The target is a GmrSD restriction endonuclease C-terminal domain-containing protein from Microbulbifer.

Target sequence: MRLLTLFILAAALNGCDEPETYDRQQWLPRWSDADGDCQNTRQELLIRLSLAPVTFSNEKACTVVSGLWMDPYTGQFFQKASDLDVEHIVPLSWAHKHGGANWTREQRRTFAEDPASLWLVDDGHNESRGDKGPGEWLPPYLPARTIYTQQFQIIAEKYGLM

Starting minibinder: QNKKKAKKLLKKRIKKLKKAYKEKKEYLLKQKGLSDKEIEEKVNSWLESIKNEFMEEVRSEKDISNDEPLKILKKFMKFKEKVRKKLLKEVR

Computed backbone of the complex, before any changes:
């Protein structure tokens, strides 16, 4: 009776509990500067992914201002770093809904900063995706759709979200 | 000038893609049981890999600077799209 009562109560509590609401601060409050060189994850991506030499705002070389990037969602080229955002191929909110709500903060941070999950995209044209996956949204550039869907699946499977 | 080197790099890549296109077309025409969607996915993935190769060649070319990387990448992207459309029309 005591063990059966405890099991029923625990099952009822677990069955009624909702996952925590998605909160970006619990996933990625800020881009890290893991090697302490003043270049955070965004700056490192801008340098690594540029198709031409980058320029910096000053001699300290902390902040990229120009280069050459292709937005994989649109196939358009950009030369100003300020026109680009770091995009999570698998949205943090999507990951939260599909299993990430149960992760530790360290696991969430590891996911959020995995270089394999990060693209540079035009911040002016791609804000409509939100928390959608490939069944609900696809990039407008047709040749990008296959690669986007494949990479989404690779990342989601890597982290057990599919 | 870096303009001449950029044009040479683009010309070489276009020639390579024209040769690869003939081989890819022959391969796809021999495939059986592929849906139109599966064929499109194969063509898109193949051309994306070729674009990534060219982008890496442009990135690694130290003597090509200023606006020349952008110019040849845009020209290549236009040519790549023509190849994609032509190939899909021929093999579907």

All structures and binding effects here are computed, not measured.

What does L73->A do to the binder, whose helix 3 leucine rests against the target's L51 and F77?

Prediction: The modelled interface improves greatly, and this mutant becomes the parent sequence. A73 still touches target F77, while binder N44 and S45 gain hydrogen bonds to target T146 and Q150. The smaller side chain may let the helices settle more favorably.

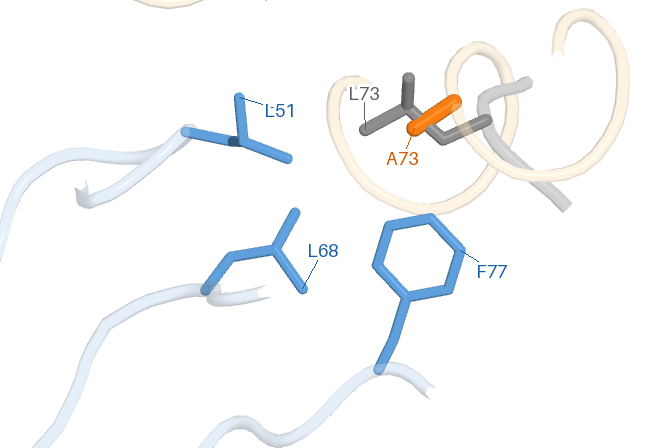
L73->A near target L51, L68 and F77, with the old side chain gray, the new one orange and target residues blue. In every panel, a dashed line is a polar contact in that particular model; only those that persist from model to model count as bonds in the text.

How does N44->D, K74->Y, E81->R and R84->L compare? In the target, N44 hydrogen-bonds to T146, K74 touches F77, E81 grazes Y141 and P143, and R84 meets P143.

Prediction: The mutant scores far below the parent sequence. It has no reliable binding pose, so no contacts can explain the loss or single out a mutation.

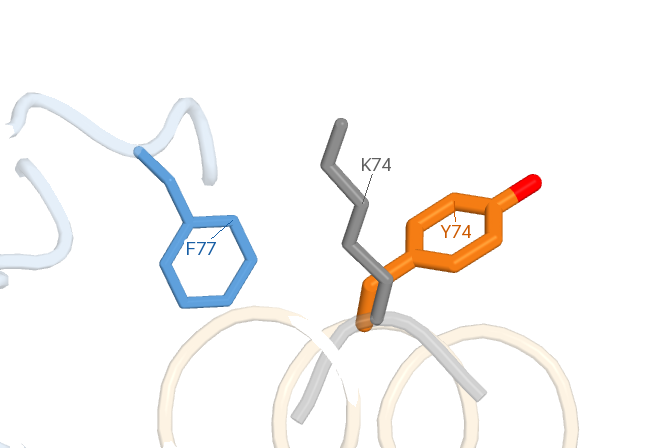
K74->Y beside target F77, overlaid on the parent's pose.

What about S45->N, K51->Q, R59->H and M77->V? S45 hydrogen-bonds to target Q150, K51 skims target M70, and M77 lies against it. R59 covers target L49 to L51 and bonds to the L49 backbone.

Prediction: It underperforms badly in silico, with no dependable placement. Histidine may lack arginine's reach to the backbone, though the other mutations could matter as much.

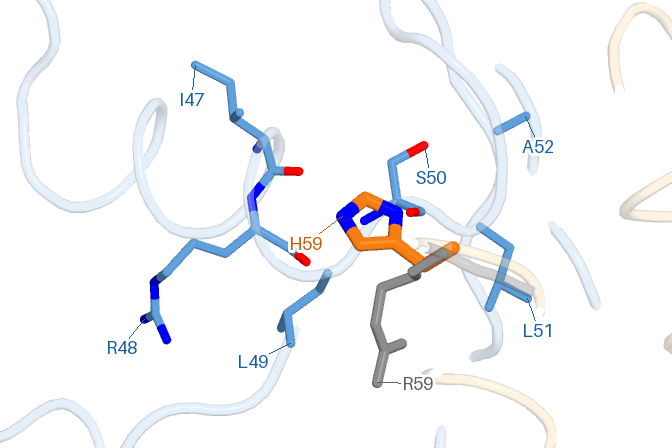
R59->H near target L49, S50 and L51, overlaid on the parent's pose.

What follows from E41->M, N44->L, R59->G and A73->G? E41 and N44 contact target T146, R59 lies along target L49 to L51, and A73 touches target F77.

Prediction: The modelled interface deteriorates sharply, leaving the pose uncertain. Two hydrogen-bonding side chains are gone, and the glycines could also loosen both helices.

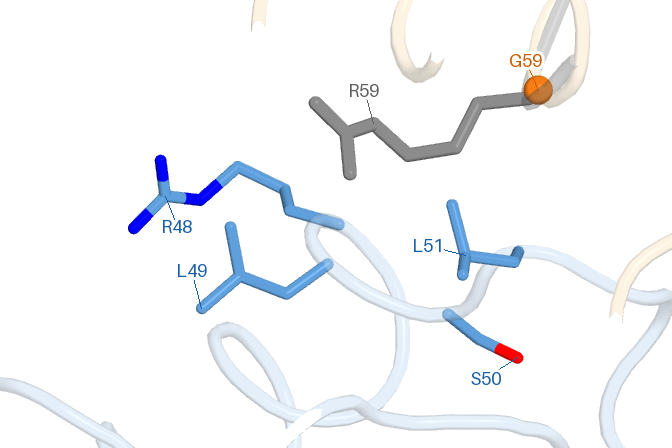
R59->G near target R48 to L51, overlaid on the parent's pose.

How do N44->Y and I64->V fare, when N44 hydrogen-bonds to target T146 and the loop residue I64 brushes target P53?

Prediction: The pair scores far below the parent sequence. Y44 leans on target P143 and T146 without the hydrogen bond, V64 makes no lasting contact, and binder R84 loses target P143. The ring may be too bulky here, but its effect is not isolated.

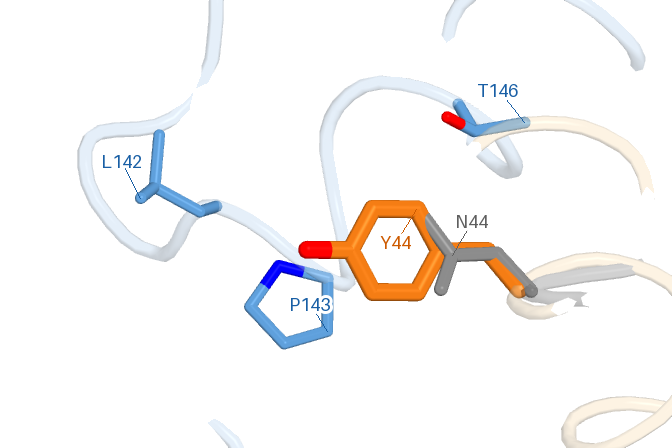
N44->Y beside target L142, P143 and T146.

What happens with S45->L and M55->F in helix 2? S45 hydrogen-bonds to target Q150, and M55 sits against target L51 and F77.

Prediction: The mutant outperforms in silico and becomes the parent sequence. L45 trades the hydrogen bond for packing against target T146 and Q150, while F55 adds target M70 to its contacts. Broader hydrophobic contact at either site may account for the gain.

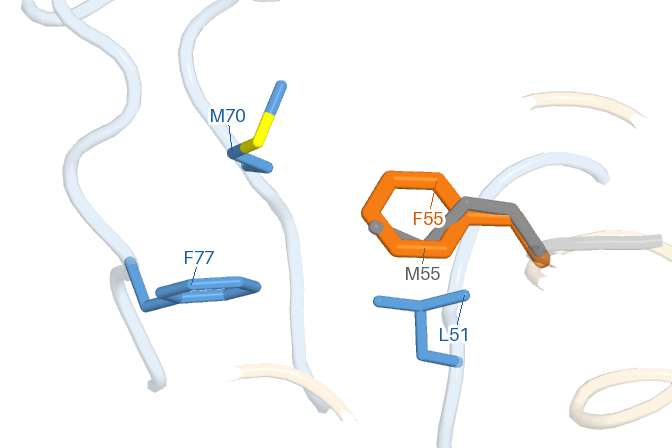
M55->F among target L51, M70 and F77.

Does E48->H matter, given that E48 rests on target I147?

Prediction: The mutant scores about level with the parent sequence, which stays. H48 keeps the contact, and binder L45 now reaches I147 too. This packing apparently does not require a negative charge.

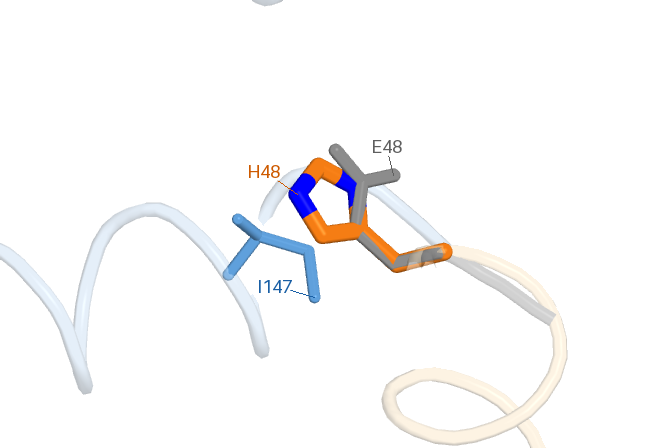
E48->H beside target I147.

What comes of N44->D, P69->A, E81->D and K85->E? N44 touches target P143 and bonds to T146, P69 meets target A52, E81 grazes target Y141 and P143, and K85 has no consistent partner.

Prediction: The modelled interface improves, and all four mutations enter the parent sequence. D44 preserves the old contacts, A69 makes only faint ones, and E85 stays free. D81 hydrogen-bonds to target Y141, while binder R59 and N66 gain bonds to the backbone of target S50 and G67. These polar links may explain the gain, though no single mutation can be credited.

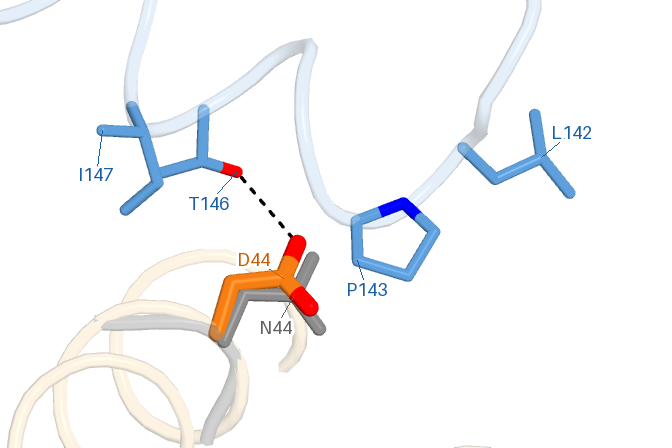
N44->D near target L142, P143, T146 and I147.

How does the binder respond to E41->D, R59->E, N66->D and D67->V? In the target, E41 touches T146, R59 bonds to the L49 and S50 backbone, N66 bonds to G67 and Q79, and D67 also bonds to Q79.

Prediction: This mutant falls far below the parent sequence and cannot be placed reliably. Acidic side chains cannot normally donate hydrogen bonds to backbone carbonyls, and valine's makes none, so the polar network probably suffers.

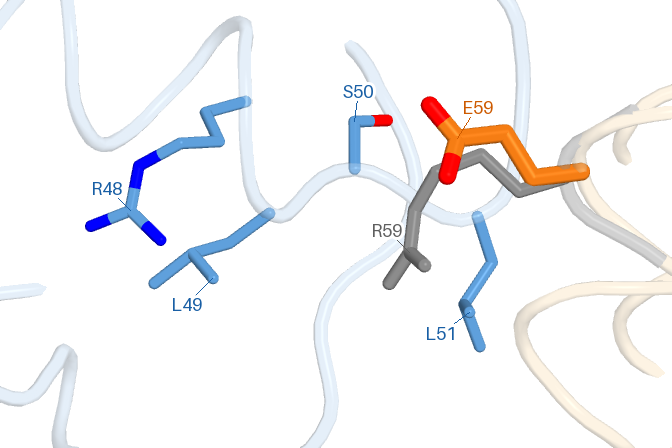
R59->E near target R48 to L51, overlaid on the parent's pose.

What is the effect of E48->R, F55->Y, R59->A and M77->L? In the target, E48 contacts I147, F55 contacts L51, M70 and F77, R59 bonds to L49 and S50, and M77 spans M70, F77 and Y141.

Prediction: The modelled interface deteriorates severely, with no trustworthy pose. Alanine cannot replace the arginine's bonds, and tyrosine's hydroxyl may suit the oily patch poorly.

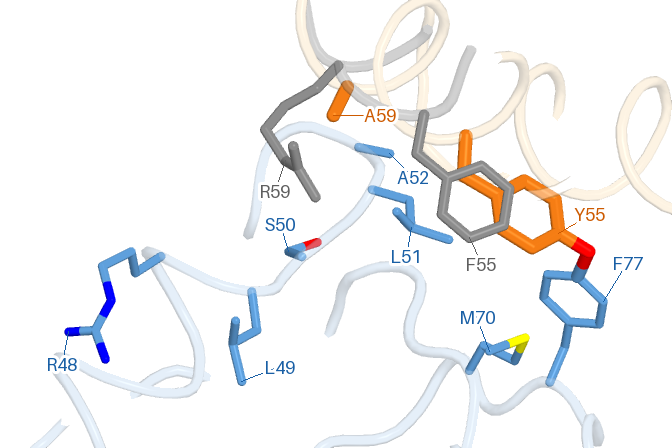
F55->Y and R59->A near target L49, S50, L51, M70 and F77.

And F55->R, D67->Y, K74->Y and R84->A? F55 covers target L51, M70 and F77, D67 bonds to target Q79, K74 touches target F77, and R84 lies on target L142 and P143.

Prediction: The mutant underperforms by a wide margin in silico, and its placement is unresolved. Burying a charge in the hydrophobic patch is one plausible cause.

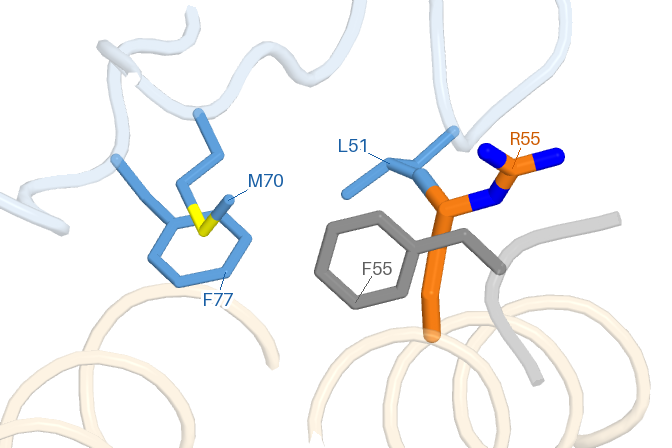
F55->R among target L51, M70 and F77.

What does V58->L change, where the valine only just reaches target L51?

Prediction: The modelled interface is about as good as before, so the parent sequence stays. L58 packs against target L51, while binder R59 gains contact with target L49 but loses its bond to S50. These changes may cancel out.

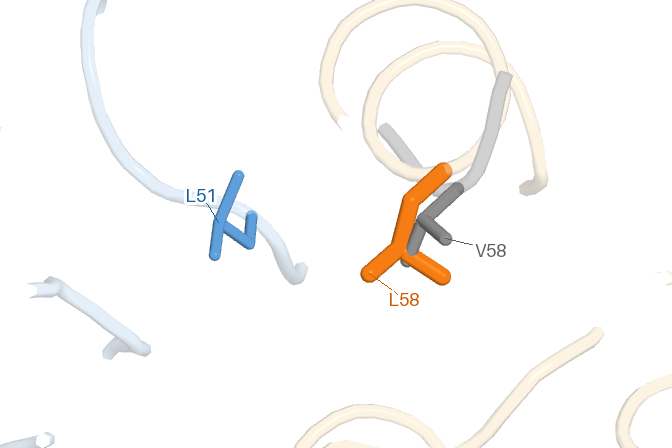
V58->L beside target L51.

Where do E40->L and F55->M lead? E40 brushes target T146, and F55 contacts target L51, M70 and F77.

Prediction: The mutant roughly matches the parent sequence in silico and is not adopted. L40 remains peripheral, and M55 keeps target L51 and F77 but loses M70. Position 55 therefore seems not to need a ring.

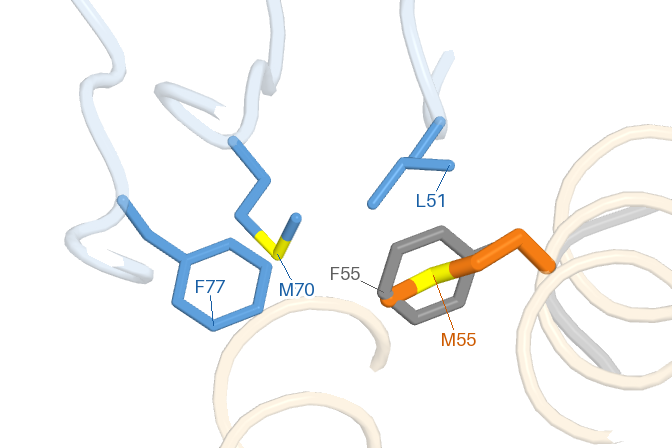
F55->M among target L51, M70 and F77.

What results from K51->F, N66->I, A73->I and R84->W? In the target, K51 skims M70, N66 meets A52 and bonds to G67 and Q79, A73 touches F77, and R84 covers L142 and P143.

Prediction: It scores far below the parent sequence. All four new side chains touch the target, but I66 makes no hydrogen bonds, and binder R59 and D67 lose theirs to target L49 and Q79. Bulk at position 73 may also undo the benefit of alanine.

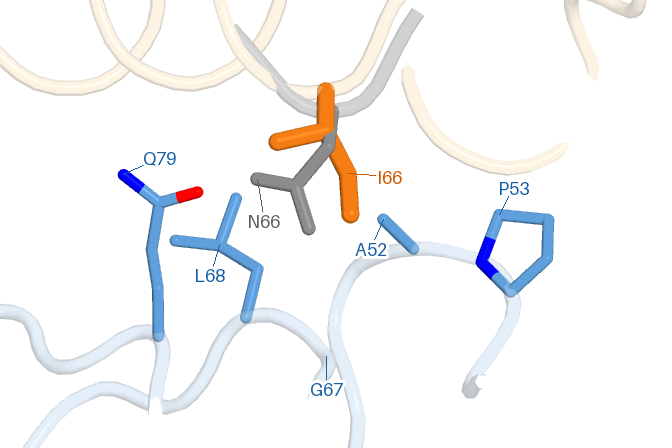
N66->I near target A52, G67 and Q79.

How do D44->N, E48->N, N66->T and K80->S compare? In the target, D44 bonds to T146, E48 touches I147, N66 bonds to G67 and Q79, and K80 bonds to Y141.

Prediction: The modelled interface holds roughly steady, and the parent sequence is retained. N44 and N48 keep the old contacts, T66 touches only target A52, and S80 disengages. Binder R59 and D67 lose bonds to target L49 and Q79, while binder K51 gains one to Y141. Those lost bonds thus seem dispensable here, hinting that bulk mattered more in the previous mutant.

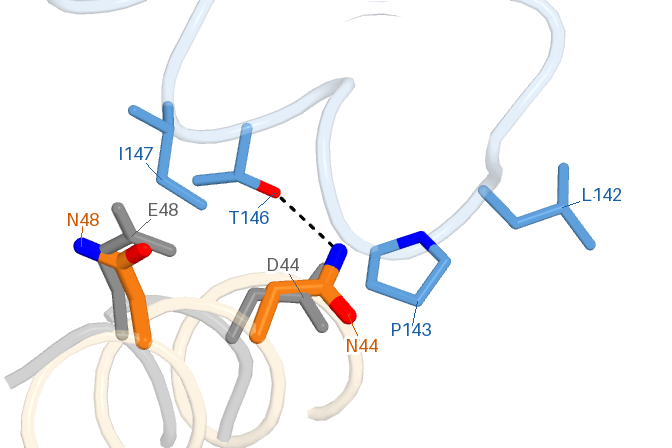
D44->N and E48->N near target P143, T146 and I147.

The best design carries N44->D, S45->L, M55->F, P69->A, L73->A, E81->D and K85->E. It scores far above the start and has a confidently predicted interface.

Final sequence: QNKKKAKKLLKKRIKKLKKAYKEKKEYLLKQKGLSDKEIEEKVDLWLESIKNEFFEEVRSEKDISNDEALKIAKKFMKFKDKVREKLLKEVR

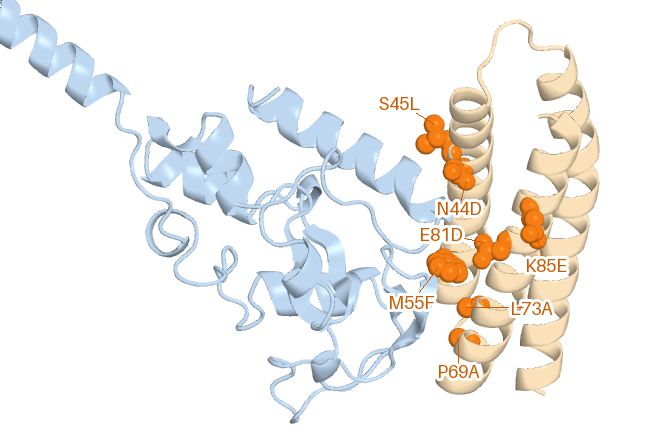
The final complex, with the target pale blue, the binder pale orange and side chains that differ from the start as orange spheres.

What does this target want from a binder?

The predictions favor hydrophobic cover for target L51, M70 and F77, supplied by phenylalanine or methionine at binder position 55 together with L70 and M77. Position 73 prefers alanine to leucine, the only gain traced to a single mutation. Against the target's P143 to Q150 helix, they favor aspartate or asparagine at 44 to bond with T146, and accept leucine at 45 and glutamate, histidine or asparagine at 48.

Around that core, binder R59 bonds to the target backbone at L49 and S50, N66 and D67 reach target Q79, K80 and D81 meet target Y141, and R84 covers target L142 and P143. Some of these bonds appear expendable, but every mutant replacing R59 or R84 scores far lower, always alongside other mutations. With the same caveat, the predictions argue against large or hydrophobic residues at 44, polar or charged ones at 55, and added bulk at 73.